Q: What surface of the target does this nanobody cover?

A: It covers a patch of loops, a strand residue and a helical stretch on the SipW-cognate class signal peptide protein from Mycobacteriales.

Q: The target sequence is: MRQVYALAASGLVLGIGATTVAASWVDSTMGDASFRTGTFGIESNVGGGWSSHASSAPGIFTYTPSALLIRPGAFSYGPISLRTVPVSPAASVTLQAATVAGDSTLASALRYRVVKSTTCDASAFSTGTPQFVVGSATVFLSLSTGSAVGAIALPAGGASPGAAVALCFEISLPGTSANWSNSALIGKTATPTWQFSATP

The starting nanobody, numbered sequentially along its chain, is: QVQLQESGGGLVQAGGSLRLSCAASGSTFSIDFMGWYRQAPGKEREFVAAIDSGGRTFYADSVKGRFTISRDNAKNTVYLQMNSLKPEDTAVYYCAVSLGYSLLGLYWGQGTQVTVSS

Structure prediction before any mutation:
Amino acid sequence: MRQVYALAASGLVLGIGATTVAASWVDSTMGDASFRTGTFGIESNVGGGWSSHASSAPGIFTYTPSALLIRPGAFSYGPISLRTVPVSPAASVTLQAATVAGDSTLASALRYRVVKSTTCDASAFSTGTPQFVVGSATVFLSLSTGSAVGAIALPAGGASPGAAVALCFEISLPGTSANWSNSALIGKTATPTWQFSATP
Amino acid sequence: QVQLQESGGGLVQAGGSLRLSCAASGSTFSIDFMGWYRQAPGKEREFVAAIDSGGRTFYADSVKGRFTISRDNAKNTVYLQMNSLKPEDTAVYYCAVSLGYSLLGLYWGQGTQVTVSS
Repeated sequence: MRQVYALAASGLVLGIGATTVAASWVDSTMGDASFRTGTFGIESNVGGGWSSHASSAPGIFTYTPSALLIRPGAFSYGPISLRTVPVSPAASVTLQAATVAGDSTLASALRYRVVKSTTCDASAFSTGTPQFVVGSATVFLSLSTGSAVGAIALPAGGASPGAAVALCFEISLPGTSANWSNSALIGKTATPTWQFSATP
Repeated sequence: QVQLQESGGGLVQAGGSLRLSCAASGSTFSIDFMGWYRQAPGKEREFVAAIDSGGRTFYADSVKGRFTISRDNAKNTVYLQMNSLKPEDTAVYYCAVSLGYSLLGLYWGQGTQVTVSS
């Protein structure tokens, strides 16, 4: 079934899913006389190349960092870049709370921050004026907390994919006396998986 | 296998000092962190201090300002300088090391007794 794009009338209405575009063309396979949008799609890249995700709205896709250092005071860094596919409208992306596989006590003790940065190490969070998506220079958040709605804006694609937005995750088990002393954390693992929600 | 040899425990009067040492041997892997835990009679083991391979130090609130941890990476040895000792510091002190960047696979020493008399 073809999508019939509707780019008419004042105000582009960004809807949930390919079918949320207002005002329909008269068509036996799709109703609305008014609107045609581009093919909505997001790609992500964790360092091995770009991977495409489903084009439904909201576009839901996940991110699991490949390696974590899970001991008190350690920091782990996970890079991921996002972009729209060619001819996609711009996307508004929200980072949802992580789900965590493994030990729940360790999961509850983990903290994280996220910045927009093409560099993904400690300097991304300390030098210049970091552009935080989650947290701040002094605040790490629990894995149960996501970003503000639409905290990550992806430009539209044209003949080429939209300009990439690079993100850097910083994940830590804080080096507090409580975490060092908590024997329930010894010998445990946790694997967080974040979910991104993208709308055109 | 990692083998840990602790030394430096003993009996000391309140206000005194002791220096603990723990040498790690038998490993071909890089040691991530080295540290000290202690266990007083009838109490659970508690964290005292740790130092990572880059020299960052971590202390329990109860010992901060009185105890100093250091390491010699060439000797794979960690030291705990304990000053201004108090009777509540009385415990068996255990050396702990990790070969990985996690609390998985911690290696423990046999412990050394520290007794602080009032």

How do they meet?

A: Target W180 sits among binder F33, F47, A50 and F58, while target R71 forms salt bridges with binder D32 and D52. These structures and all effects on binding are a model's presumably sensible estimates, not measurements.

Q: Binder S102, in CDR3, grazes target I70 and R71. What does S102P do?

A: It is predicted to diminish binding, and no reliable pose emerges. Proline may distort the loop where binder Y101 and L103 make backbone hydrogen bonds with target I70.

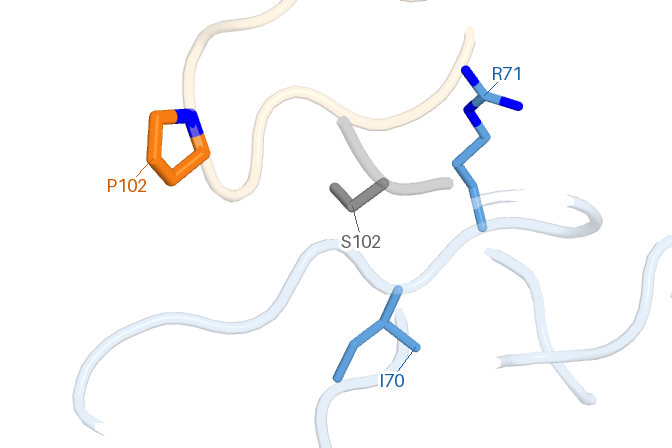
S102P is overlaid on the parent pose near target I70 and R71, with the old side chain gray, the new one orange and target residues blue. Only one of the repeated predictions is pictured each time, with dashes for its possible hydrogen bonds; the description keeps to bonds found in a majority of the models.

Q: Binder A50, Y101 and L106 touch target W180, L69 and I186, respectively. What about A50S+Y101V+L106F?

A: The predicted effect is strongly negative. The mutant cannot be placed with confidence. Valine may cover target L69 less well, but no single mutation can be blamed.

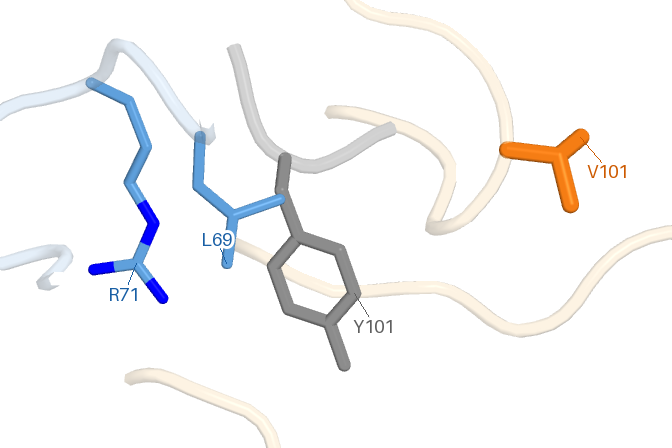
Y101V is overlaid on the parent pose beside target L69 and R71.

Q: D32S+Y101R+L104M changes the binder's partners for target R71, L69, and G187 and T189. How does it fare?

A: It is predicted to destabilize the complex greatly, leaving the pose uncertain. Removing an acid and adding a positive charge near target R71 plausibly contributes.

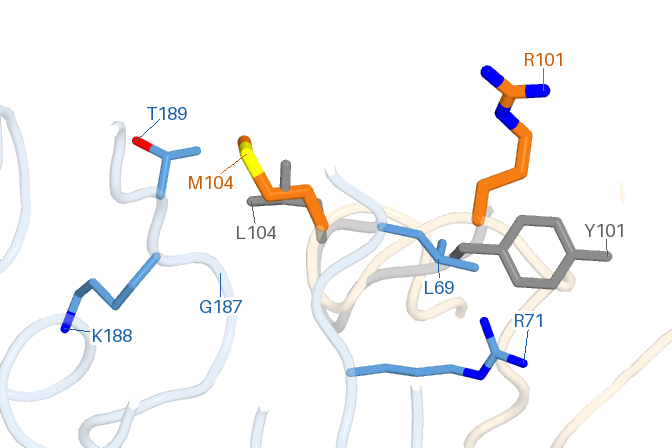
Y101R and L104M appear with target L69, R71, G187, K188 and T189.

Q: And F33A+G54D+R56E? Binder F33 rests on target W180, binder G54 has no stable contact, and binder R56 hydrogen-bonds to the target G73 backbone near R71.

A: This mutant is predicted to boost binding and becomes the parent sequence. Binder A33 touches target R71, while D54 and E56 find no consistent partner. The acids may replace repulsion between arginines with loose attraction, and alanine may ease crowding, but their contributions cannot be separated.

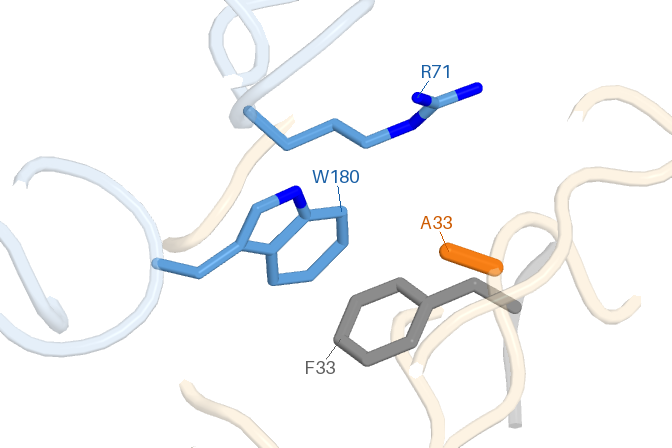
F33A is shown with target R71 and W180.

Q: Binder F58, in CDR2, lies against target G73, G175 and W180. What happens with F58P?

A: Predicted binding diminishes sharply, with no dependable pose. Proline removes an aromatic wall beside target W180 and probably also disturbs the binder's backbone.

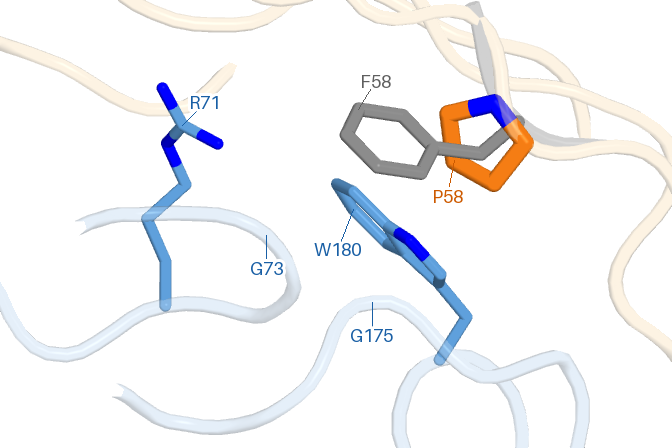
F58P is overlaid on the parent pose with target R71, G73, G175 and W180.

Q: Binder S98, in CDR3, only brushes target R71. What about S98W?

A: It is predicted to stabilize the complex and joins the parent sequence. Binder W98 contacts target R71 and W180, suggesting that its broad ring fills space serine leaves empty. Binder L106 regains contact with target I186, although binder D52 loses its salt bridge and L103 leaves target P72.

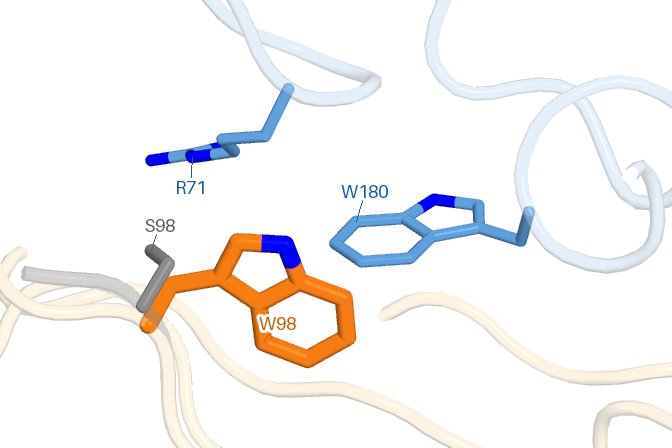
S98W is shown with target R71 and W180.

Q: How does Y59N fare, given that binder Y59 scarcely reaches target S177?

A: The predicted effect is negative. Asparagine makes the same marginal contact, so the interface contacts do not explain the result.

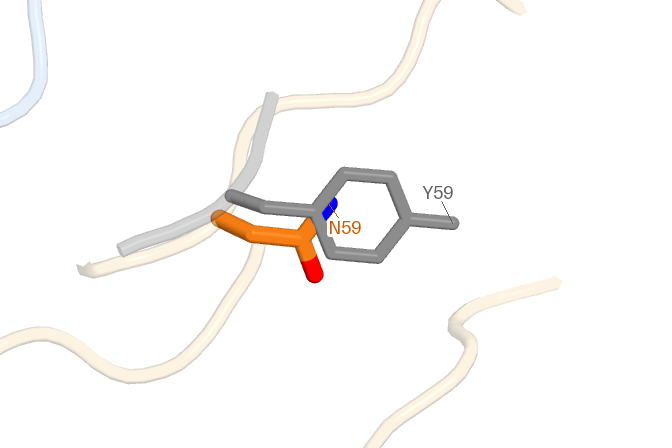
Y59N is shown with no target residue close enough to draw.

Q: Binder L106, in CDR3, leans on target I186. What does L106M do?

A: Predicted binding is essentially unchanged, and leucine stays. Methionine also touches target I186, apparently offering an equivalent hydrophobic surface.

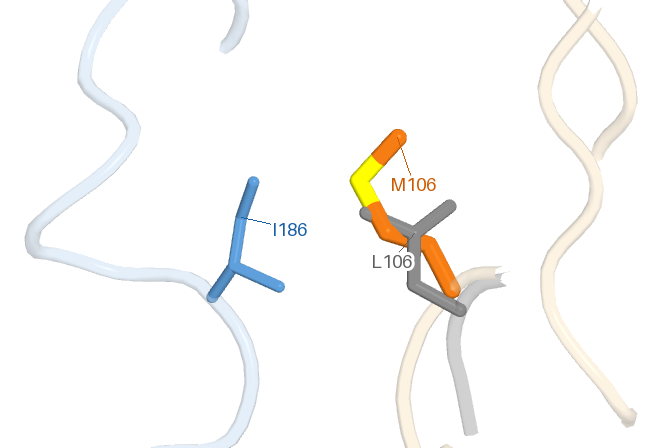
L106M is shown beside target I186.

Q: And L106R, at that same contact?

A: It is predicted to boost binding and enters the parent sequence. Arginine still lies against target I186, presumably through its hydrocarbon stem. Its charged tip may suit the polar surroundings, but no new contact accounts for the gain.

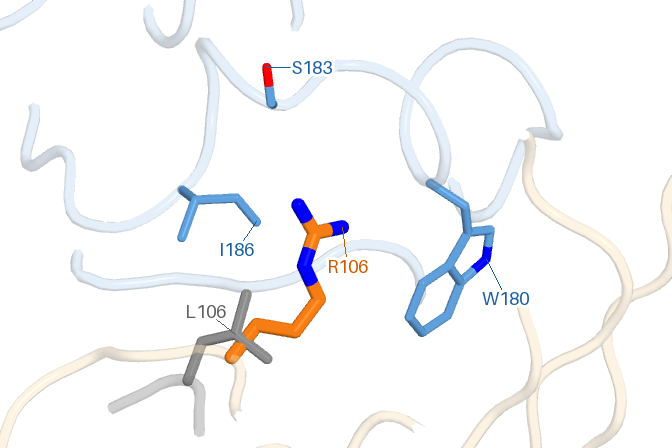
L106R appears with target W180, S183 and I186.

Q: Binder S30, in CDR1, has no lasting target contact. What about S30P?

A: The predicted effect is neutral, so serine stays. Binder L104 picks up a contact with target R71, but proline itself finds no partner, which may explain the tolerance.

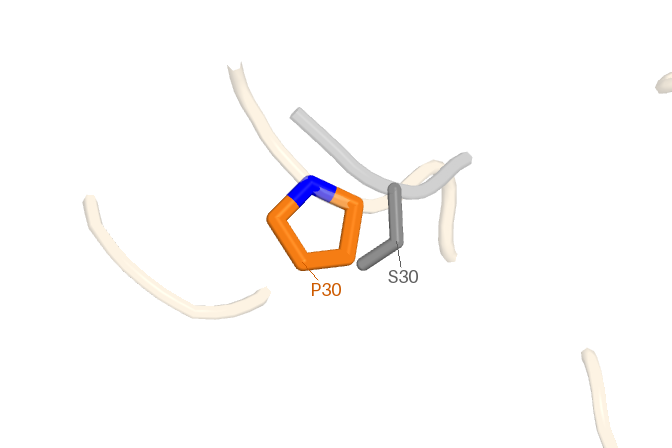
S30P is shown with no target residue within drawing range.

Q: What does T28S do? Binder T28 also lacks a regular partner.

A: The complex is predicted to be about as stable as before, and threonine is kept. Serine likewise stays clear of the target, so the missing methyl group probably matters little.

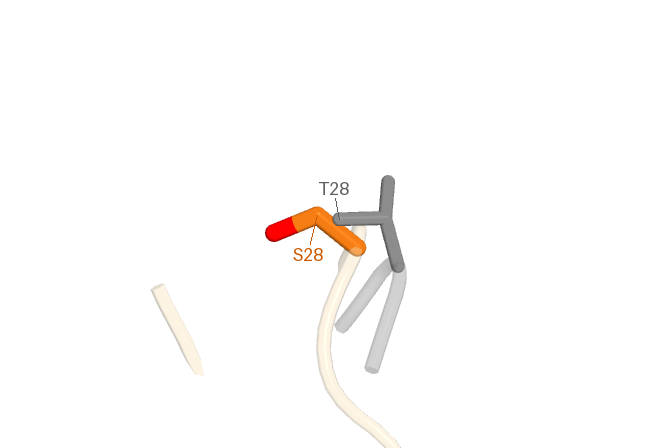
T28S is shown without any nearby target residue.

Q: Binder D52 now only skims target R71. How does D52W fare?

A: It is predicted to destabilize the complex. Tryptophan contacts target R71 and W180 and hydrogen-bonds to the P72 backbone, but the pose shifts and binder L104 leaves target L69. Accommodating the bulk, or losing the charge, may cost more than the new contacts repay.

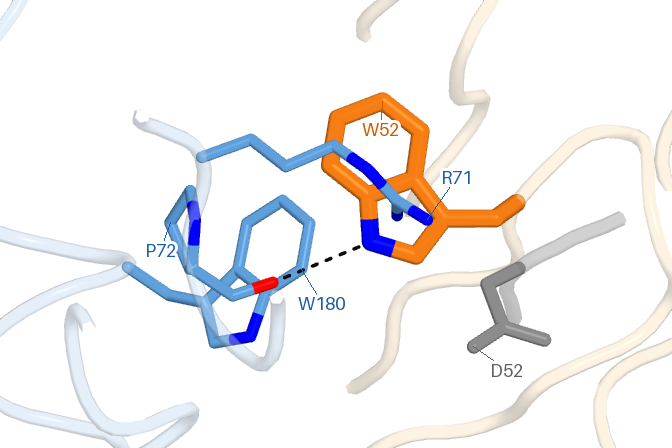
D52W appears with target R71, P72 and W180.

Q: Binder D32, in CDR1, still pairs with target R71. What about D32I?

A: Binding is predicted to diminish. Isoleucine meets target I70 instead, the nanobody shifts, and binder L104 loses target L69. The salt bridge probably helps set the orientation in a way a hydrophobic contact cannot.

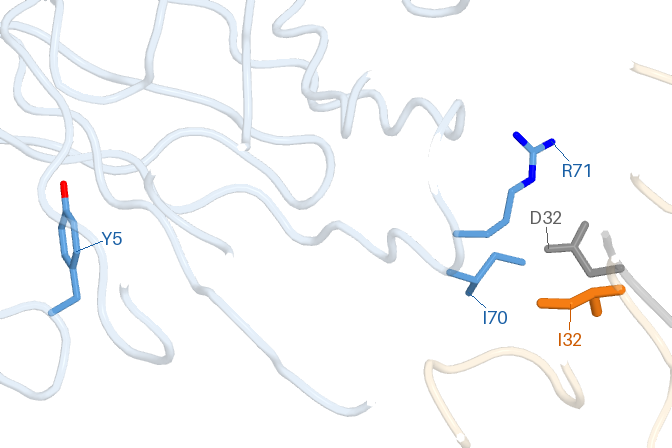
D32I appears with target Y5, I70 and R71.

Q: Binder A50 touches target W180, Y59 grazes target S177, and R106 meets target I186. What does A50G+Y59W+R106Y do?

A: It is predicted to destabilize the complex severely. Binder G50 loses the contact, while W59 and Y106 keep their predecessors' partners. A gap beside target W180 is a plausible cause, though the other mutations may contribute.

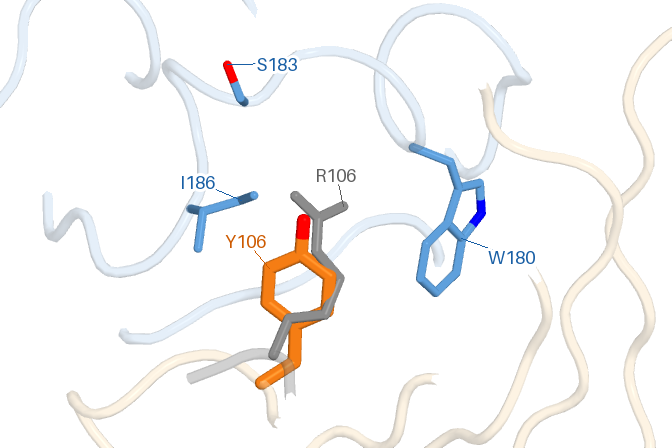
R106Y appears with target W180, S183 and I186.

Q: And D32E+E56D+F58Y? Binder D32 pairs with target R71, binder E56 has no fixed partner, and binder F58 covers target G73, G175 and W180.

A: The predicted effect is strongly negative. Binder E32 keeps the salt bridge and D56 remains unengaged, but Y58 loses target G73 and L104 loses target L69. A longer acid or an added hydroxyl may upset a close fit, though neither is tested alone.

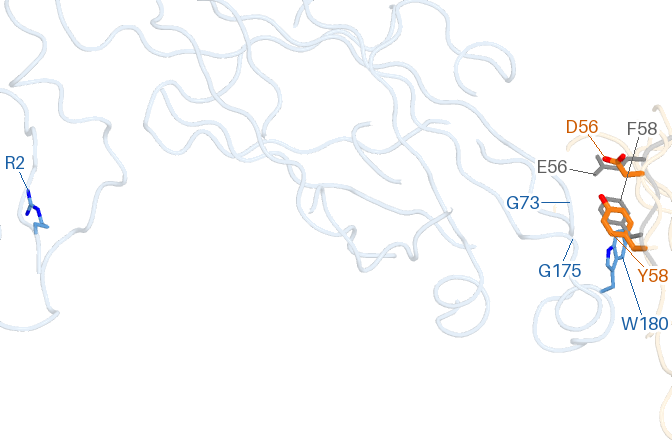
F58Y and E56D appear with target R2, G73, G175 and W180.

Q: Which design comes out best overall?

A: The one carrying F33A+G54D+R56E+S98W+L106R, which is predicted to bind far better than the start and has a confidently modelled interface.

Its sequence is: QVQLQESGGGLVQAGGSLRLSCAASGSTFSIDAMGWYRQAPGKEREFVAAIDSDGETFYADSVKGRFTISRDNAKNTVYLQMNSLKPEDTAVYYCAVWLGYSLLGRYWGQGTQVTVSS

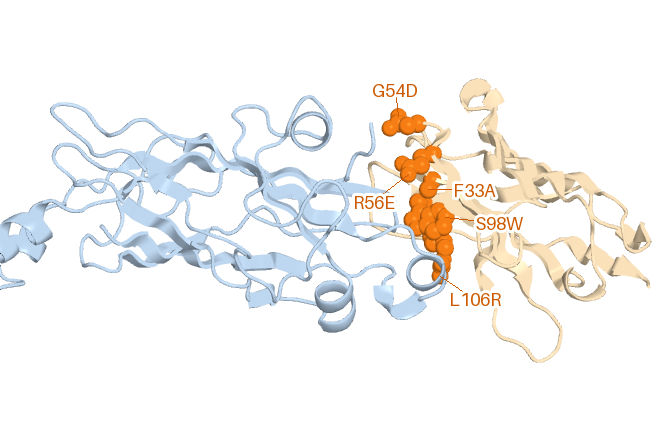
The final complex shows the target in pale blue, the binder in pale orange and the mutated side chains as orange spheres.

Q: What does this target want from a binder?

A: The predictions favor enclosing target W180 with aromatic binder residues Y37, F47, F58 and W98, alongside small alanines at 33 and 50. Target R71 is best matched by binder D32, perhaps helped by an acidic CDR2. At the edges, binder L104 covers target L69, and arginine at 106 is preferred to leucine or methionine against target I186.

They disfavor proline at binder 58 or 102, tryptophan at 52, isoleucine at 32 and asparagine at 59. Combined mutations also suggest, less directly, avoiding positive charge near target R71 and treating even conservative changes around target W180 with caution.